User: The target is a GreA/GreB family elongation factor from Mesorhizobium.

Target sequence: MPTIDSCQLTTKDYTILEVMRERHPIRDETFSSILQRKISSAVVMFREDIPANVVTLSSRVAYRVNDGPAETRIVAHDHMRGLVGMLLPITNPRGLALLGLAEGQSMSIPTADGSLETLTVHEVVY

Starting binder: MPELLRRLRKPKESYGGGDIDKFVNNLKAVAKDYENSKYKEEAEEVVEILIKAYREPYEEEKAAQ

Computed backbone of the complex, before any changes:
């Protein structure tokens, strides 16, 4: 599908993002803009139909910020006890940005100082 | 957009006036159409997310009246 900010979301992940948009007051314009970009650009599929190289909730993802070192995190909606330091929740702008990206895909998002950082997915392990 | 999500996007006003049970029953009815499908579990998960997201605040709001 030809879009500038394309991403691929399961029906479950998309529903979670829509609920977040409806229930979350728009006080953080940066977060809200990323959320809207994900929702508006999503190609939505059932989990069975989504490619294995796409980040979904609970995926273990190796990614980079700009040209920095690769990091591996679990992109999550809810906290999972005992996984301290491994979780990257979708309430964090980086977690939200990674959701729905495929291996090799990038997304640029604003940082706190107003500059852009680019997130690139290297590998989706699960 | 999968038909599941299109059928679940009805306006909230359709369950206003204390008709939350009708809304919930509609969601469950939509999920039941997937009962014999390989998508059954995901359809049920989506419906449960929506029920949790909308029933709890609705009941809190009504109890405060």
């Amino acid at each position: 599908m030809p879009t500038i900010d394309s991403c691929q979301l399961t029906t479950k992940d998309y529903t979670i993002l829509e609920v977040m948009r409806e229930r979350h007051p728009i006080r953080d314009e940066t977060f809200s803009s990323i959320l809207q970009r994900k929702i508006s650009s999503a190609v939505v599929m059932f989990r069975e139909d989504i490619p294995a190289n796409v980040v979904t909730l609970s995926s273990r993802v190796a990614y980079r910020v700009n040209d920095g070192p690769a990091e591996t995190r679990i992109v999550a909606h809810d906290h999972m006890r005992g996984l301290v330091g491994m979780l990257l929740p979708i309430t964090n702008p980086r977690g939200l940005a990674l959701l729905g990206l495929a291996e090799g895909q990038s997304m640029s998002i604003p940082t706190a100082d107003g500059s852009l950082e680019t997130l690139t997915v290297h590998e989706v392990v699960y | 957009m999968p038909e599941l999500l299109r059928r679940l996007r009805k306006p909230k006003e359709s369950y206003g006036g204390g008709d939350i049970d009708k809304f919930v029953n509609n969601l469950k009815a939509v999920a039941k159409d997937y009962e014999n499908s390989k998508y059954k579990e995901e359809a049920e998960e989506v419906v449960e997310i929506l029920i949790k997201a909308y029933r709890e605040p609705y009941e809190e709001e009504k109890a405060a009246q």

Expert: All structures here are computed, and every verdict on binding comes from a prediction of the interface rather than a measurement.

User: The first round is Leu5Met/Lys12Glu/Tyr34Ser. In the binder's first helix, Leu5 lies against target Thr11, Tyr14 and Val44, and Lys12 forms a salt bridge with target Glu22. Tyr34, in the second helix, touches target Phe46. What happens?

Expert: Predicted affinity is much lower, so the starting design remains the baseline. The pose shifts, Met5 moves to target Met45, and Glu12 and Ser34 make no lasting contact. Binder Met1 and Pro2 also lose some of their packing. Lost hydrophobic contact and a reversed charge could both contribute, but the round cannot separate them.

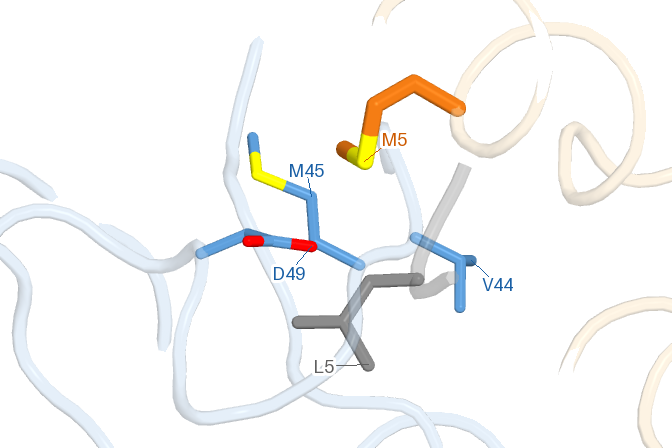
Leu5Met near target Val44, Met45 and Asp49, with the old binder overlaid on the new pose, the old side chain gray, the new one orange and target residues blue. In every panel, a dashed line is a polar contact in that particular model; some don't hold up in repeat predictions, and the text doesn't count them.

User: What about Pro2Ile/Glu42Tyr/Ala53Gln? Pro2, in the N-terminal loop, touches target Thr11, Val44, Met45 and Phe46. In the third helix, Ala53 meets target Val19, while Glu42 hydrogen-bonds to target Thr11 and the backbone of Thr11, Lys12 and Arg47.

Expert: Computed binding drops steeply, and the set is discarded. No reliable pose emerges, so new contacts cannot be read. A carboxylate is well suited to accepting hydrogen bonds from backbone amides, which a bulky tyrosine probably cannot reproduce, though the other mutations may matter too.

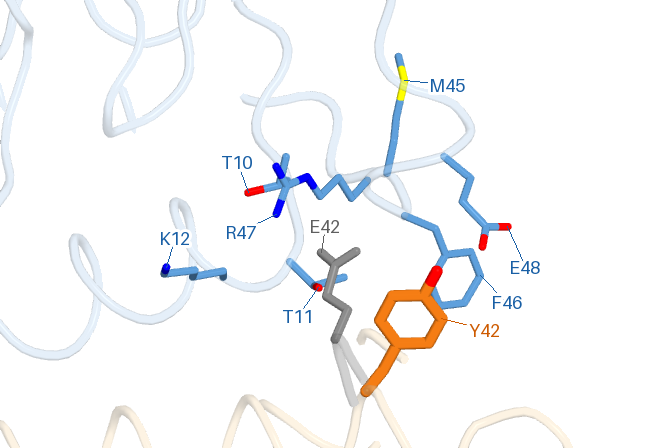
Glu42Tyr near target Thr11, Lys12, Phe46 and Arg47.

User: Gly18Lys changes a binder loop residue with no regular target contact. Does it matter?

Expert: Predicted affinity is about the same, and the baseline stands. Lys18 does not engage the target either, so its charge presumably has nothing to act on.

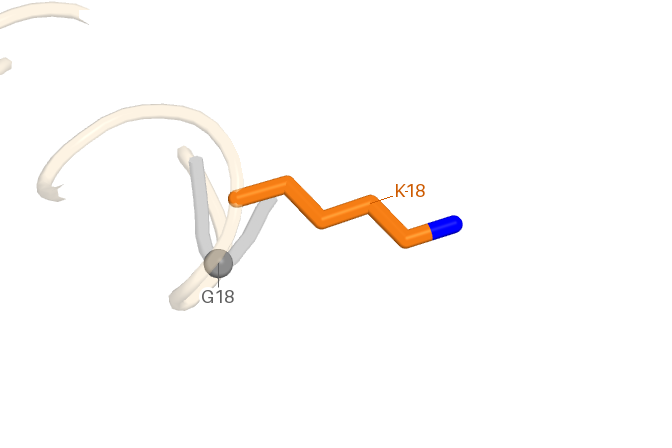
Gly18Lys, with no target residue near enough to draw.

User: Val46, in the binder's third helix, sits against target Thr11, Lys12 and Thr15. How does Val46His fare?

Expert: It is predicted to weaken binding greatly and is not kept. His46 touches Thr11 and gains a hydrogen bond to Thr15, but loses target Lys12. Binder Met1, Tyr34 and Tyr39 lose contacts as well. The ring is probably too large for this spot, and a new hydrogen bond does not repay the disturbed fit.

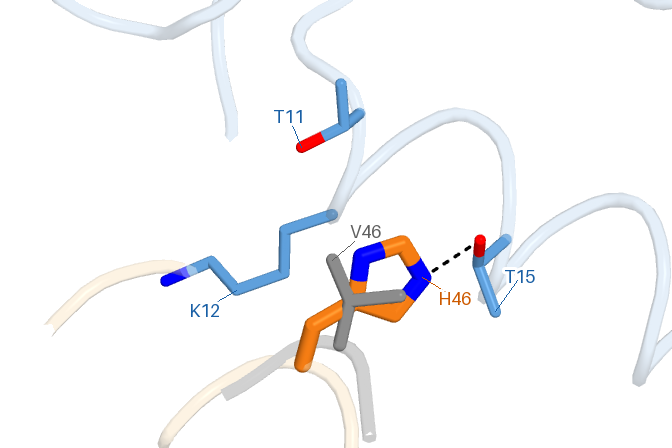
Val46His with target Thr11, Lys12 and Thr15.

User: And Lys12His, at the binder lysine that pairs with target Glu22?

Expert: Computed binding hardly moves, so the baseline keeps its lysine. His12 has no persistent target contact, which suggests the salt bridge is dispensable. Exposed ion pairs often add little, since water solvates the separated charges well.

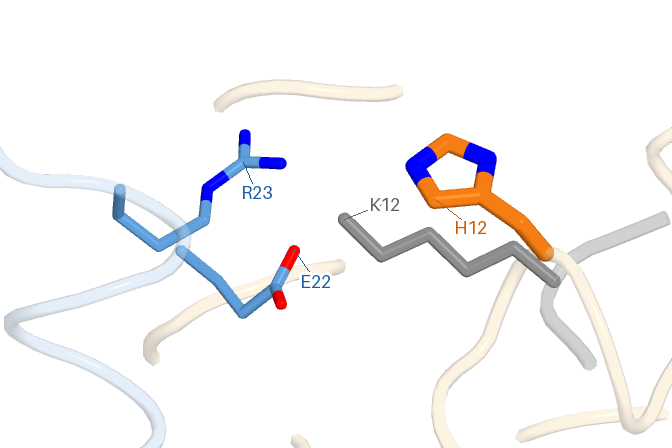
Lys12His with target Glu22 and Arg23.

User: Val46Tyr returns to the binder valine beside target Thr11, Lys12 and Thr15. What does it do?

Expert: It scores far below the baseline in the prediction and is dropped. The model cannot place the binder with confidence. Both histidine and tyrosine now point to a space that suits a compact side chain and has little room for a ring.

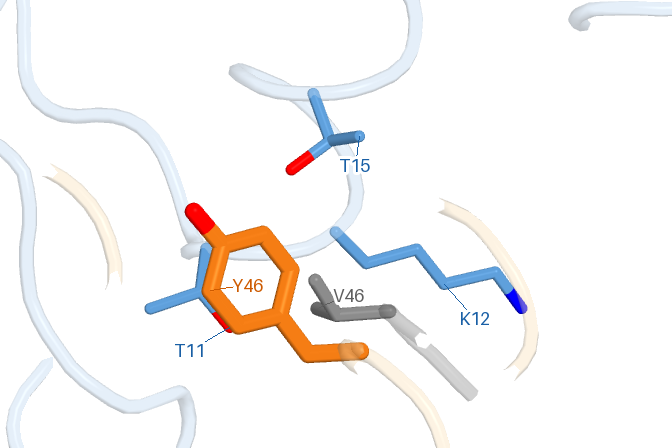
Val46Tyr with target Thr11, Lys12 and Thr15.

User: Next is Pro2Glu/Ala31Leu/Lys38Glu. Pro2 rests on the target patch around Val44 and Phe46, Ala31 in the second helix has no target partner, and loop residue Lys38 grazes target Glu48 and Asp49.

Expert: Predicted affinity falls sharply, and none of these is kept. Glu2 only brushes Val44, Leu31 stays off the target, and Glu38 sits near the like-charged Glu48. Binder Met1 loses target Tyr14, and Leu5 loses target Thr11. A charge on a largely nonpolar patch and repulsion between acids are both plausible causes.

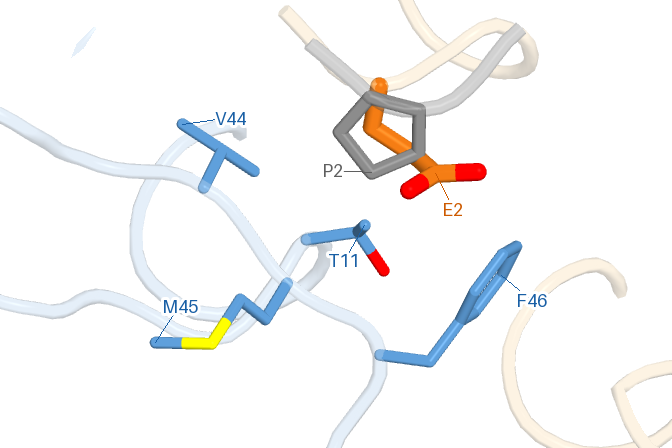
Pro2Glu with target Thr11, Val44, Met45 and Phe46.

User: Ala64Leu is near the end of the binder's third helix, where the alanine makes no consistent target contact. What is the result?

Expert: Computed binding goes up, and this design becomes the baseline. Leu64 is also clear of the target. Binder Glu42 loses its hydrogen bond to the backbone of target Lys12, and Glu45 loses its salt bridge to that lysine. The contacts do not explain the gain.

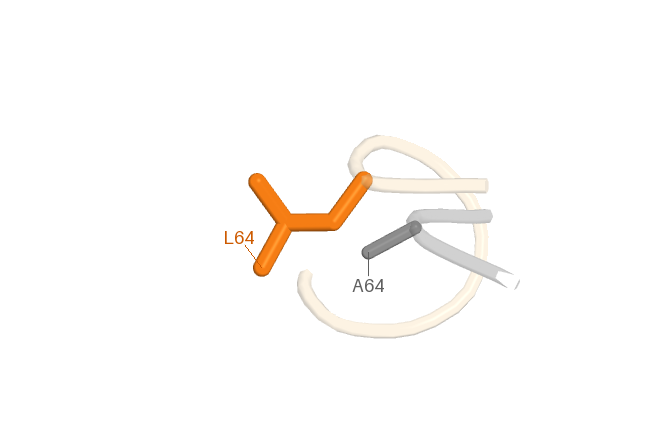
Ala64Leu, with the old binder overlaid on the new pose and no target residue near enough to draw.

User: What of Pro11Ile/Phe23Leu/Asn26Asp? Pro11 is in the binder's first helix and the others are in its second, none in regular contact with the target.

Expert: The combination is predicted to strengthen binding, and it joins Ala64Leu in the baseline. The new residues stay off the target, but binder Arg9 now hydrogen-bonds to target Tyr14 and pairs with Glu18, and binder Glu42 regains the backbone of target Lys12. Replacing a proline may regularize the first helix, although no single mutation can be credited.

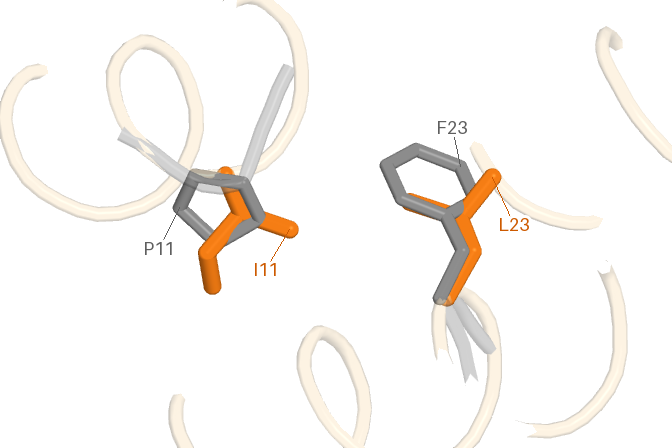
Pro11Ile and Phe23Leu, with no target residue near enough to draw.

User: Now Met1Val/Pro2Glu/Glu45Gln. Met1 touches target Tyr14 and Val44, and Pro2 touches target Thr11, Val44 and Phe46. Glu45, in the third helix, currently forms a salt bridge with target Arg47.

Expert: Predicted affinity is far lower, leaving the baseline as it is. Val1 takes over the patch that proline occupied, Glu2 loses touch with the target, and Gln45 lies against target Lys12. Binder Leu5 and Arg9 also lose contacts. Glutamate again seems poorly suited to position 2, but it has never been tried alone.

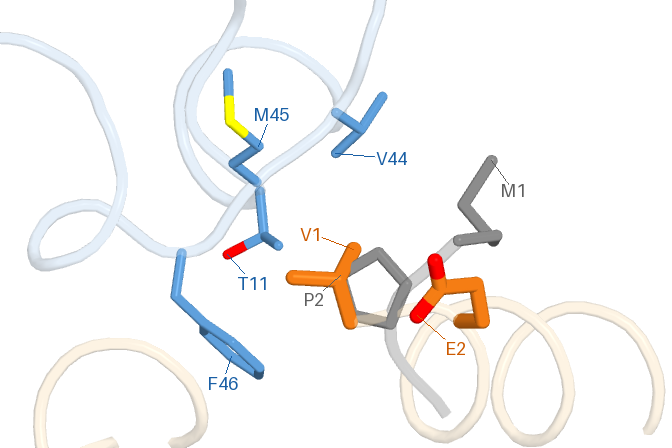
Met1Val and Pro2Glu near target Thr11, Val44, Met45 and Phe46, with the old binder overlaid on the new pose.

User: How about Pro2Tyr/Tyr34Gly/Glu42Lys? Pro2 sits on that same patch, Tyr34 now just skims target Phe46, and Glu42 holds its hydrogen bonds to target Thr11 and the nearby backbone.

Expert: Computed binding goes down a long way, and the baseline is retained. There is no trustworthy pose to inspect. Lysine cannot accept hydrogen bonds as glutamate does, glycine can destabilize a helix, and tyrosine may crowd the proline's site. Any of these could be responsible.

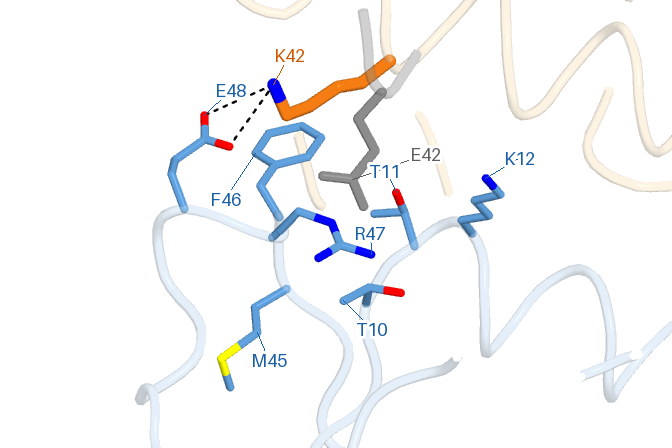
Glu42Lys near target Thr11, Lys12, Phe46 and Arg47.

User: Pro57, in the binder's third helix, leans on target Arg23. What does Pro57Ala bring?

Expert: It scores above the baseline for predicted binding and is carried forward. Ala57 only grazes Arg23. Binder Tyr39 gains contact with target Glu48, while binder Lys12 loses salt bridges to target Glu18 and Glu22. Alanine restores the backbone amide hydrogen that proline lacks, so a more regular helix is a likely explanation.

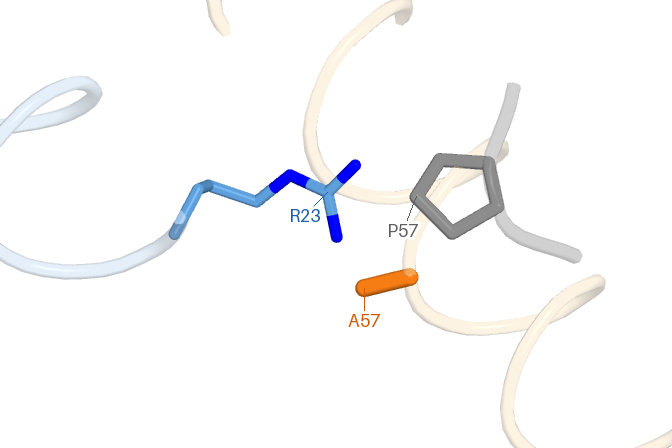
Pro57Ala with target Arg23.

User: Ile49Val is on the same binder helix, where the isoleucine meets target Lys12, Thr15 and Ile16. What follows?

Expert: Predicted affinity is essentially unchanged, and the baseline keeps Ile49. Valine reaches the same residues, and the backbone of binder Ala53 gains a hydrogen bond to target Arg23. A slightly smaller branched side chain appears sufficient here.

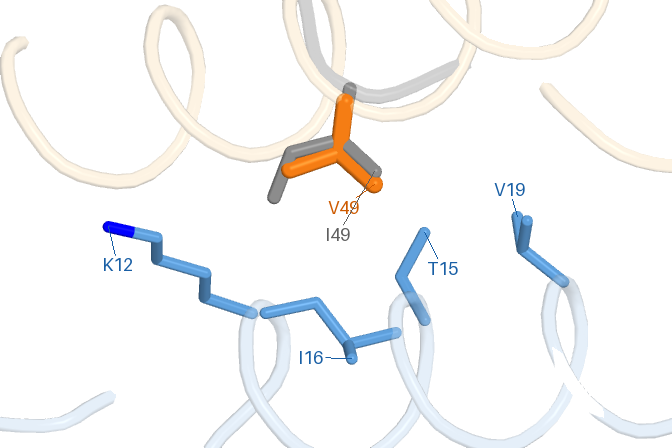
Ile49Val with target Lys12, Thr15, Ile16 and Val19.

User: Further along that helix, Glu56 forms a salt bridge with target Arg23. What does Glu56Arg do?

Expert: Computed binding stays about level, and the mutation is not adopted. Arg56 lies against Arg23 despite their like charges. Both side chains are long and flexible, and water may screen them, so the original pair seems to contribute little.

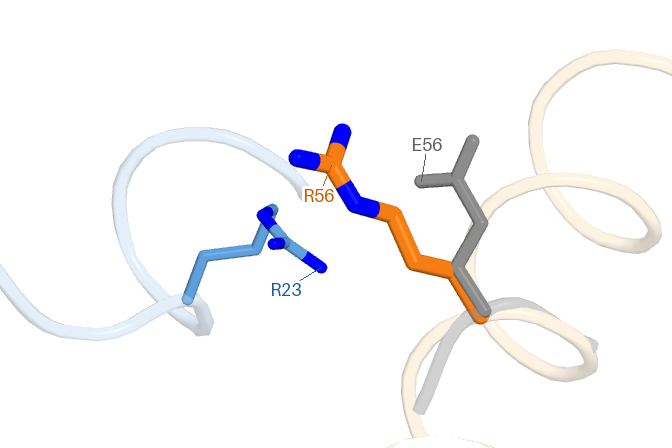
Glu56Arg with target Arg23.

User: And Arg9Met, where the arginine in the binder's first helix pairs with target Glu18?

Expert: The prediction is on a par with the baseline, which stays. Met9 has no lasting target contact. This salt bridge appeared alongside an earlier gain, yet losing it costs little, so it probably does not account for that gain alone.

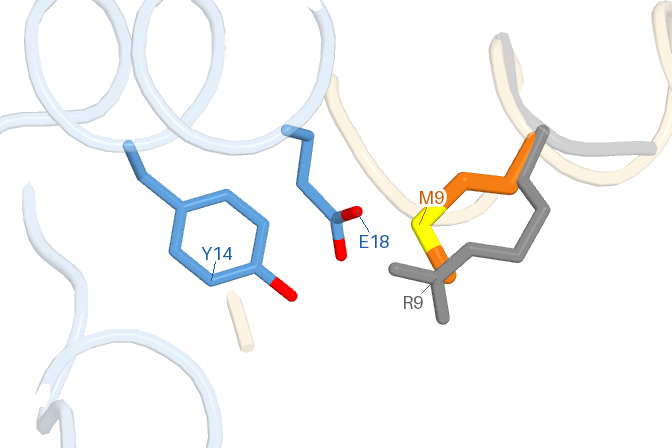
Arg9Met with target Tyr14 and Glu18.

User: Binder loop residue Tyr39 touches target Phe46, Glu48 and Asp49, and hydrogen-bonds to Asp49. How does Tyr39Phe compare?

Expert: There is no real change in predicted affinity, so tyrosine remains. Phe39 keeps only the contact with Phe46. Binder Lys38 now touches target Glu48, and Glu42 loses the backbone of target Lys12. The hydroxyl looks optional, and the ring contact may be the useful part.

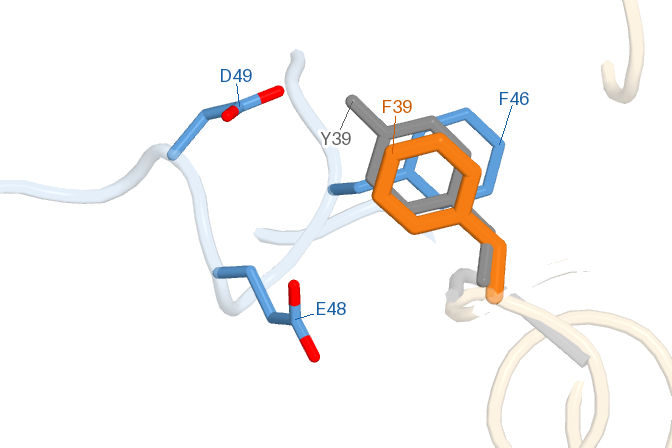
Tyr39Phe with target Phe46, Glu48 and Asp49.

User: Consider Leu5Trp/Arg9Gln/Ile49Met. Leu5 rests against target Thr11 and Tyr14, Arg9 pairs with target Glu18, and Ile49 meets target Lys12, Thr15 and Ile16.

Expert: Together they are predicted to weaken binding severely and are set aside. Trp5 leaves Thr11 and spreads across Tyr14, Thr15 and Glu18. Gln9 loses the salt bridge, and Met49 keeps isoleucine's partners, though binder Glu45 no longer rests against target Lys12. Since Arg9 proved replaceable, the bulky tryptophan is a reasonable suspect, but it is not tested alone.

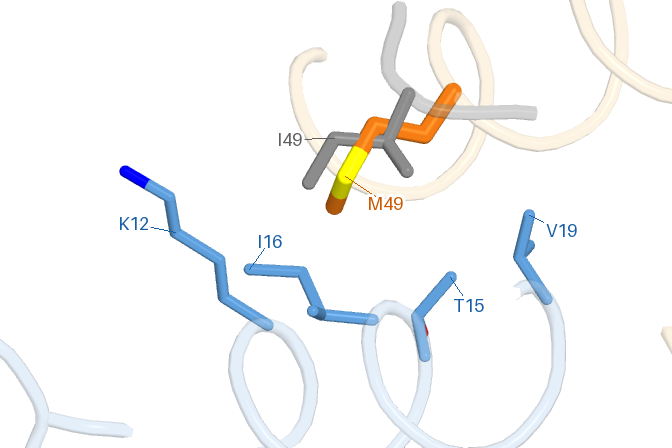
Ile49Met with target Lys12, Thr15, Ile16 and Val19.

User: Which design comes out best overall?

Expert: The one carrying Pro11Ile/Phe23Leu/Asn26Asp/Pro57Ala/Ala64Leu. Its predicted affinity is far higher than the starting design's, and its interface is modelled with confidence.

Final binder: MPELLRRLRKIKESYGGGDIDKLVNDLKAVAKDYENSKYKEEAEEVVEILIKAYREAYEEEKALQ

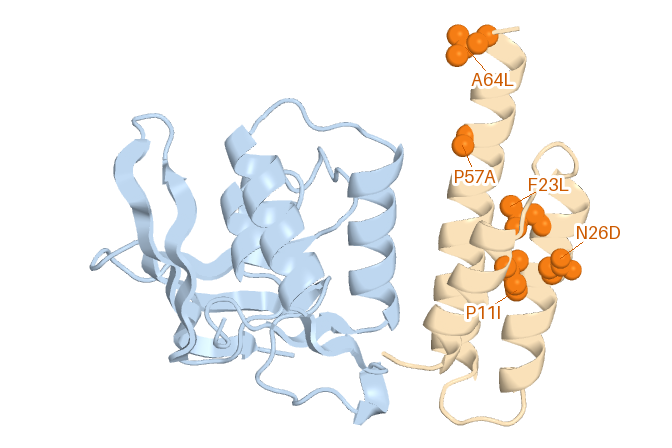
The whole final complex, with the target pale blue, the binder pale orange and side chains that differ from the start as orange spheres.

User: So what does this target want from a binder?

Expert: The predictions favor compact nonpolar side chains along the target helix bearing Thr11, Thr15, Ile16 and Val19, supplied by binder Val46, Ile49, Leu50 and Ala53. The clearest lesson is to avoid rings like histidine and tyrosine at position 46, while position 49 accepts isoleucine or valine.

They also favor covering target Tyr14, Val44 and Phe46 with binder Met1, Pro2, Leu4, Leu5 and an aromatic ring at 39, and keeping binder Glu42 to hydrogen-bond with target Thr11 and the neighboring backbone. Every design altering position 2, 5 or 42 has much lower predicted affinity, though always with other mutations present. An acid at 38, beside target Glu48, is similarly suspect.

The salt bridges from binder positions 9, 12 and 56 each appear expendable. The computed gains come from outside the central contacts, and some involve replacing helical prolines, so the predictions favor preserving those contacts and refining the helices that present them.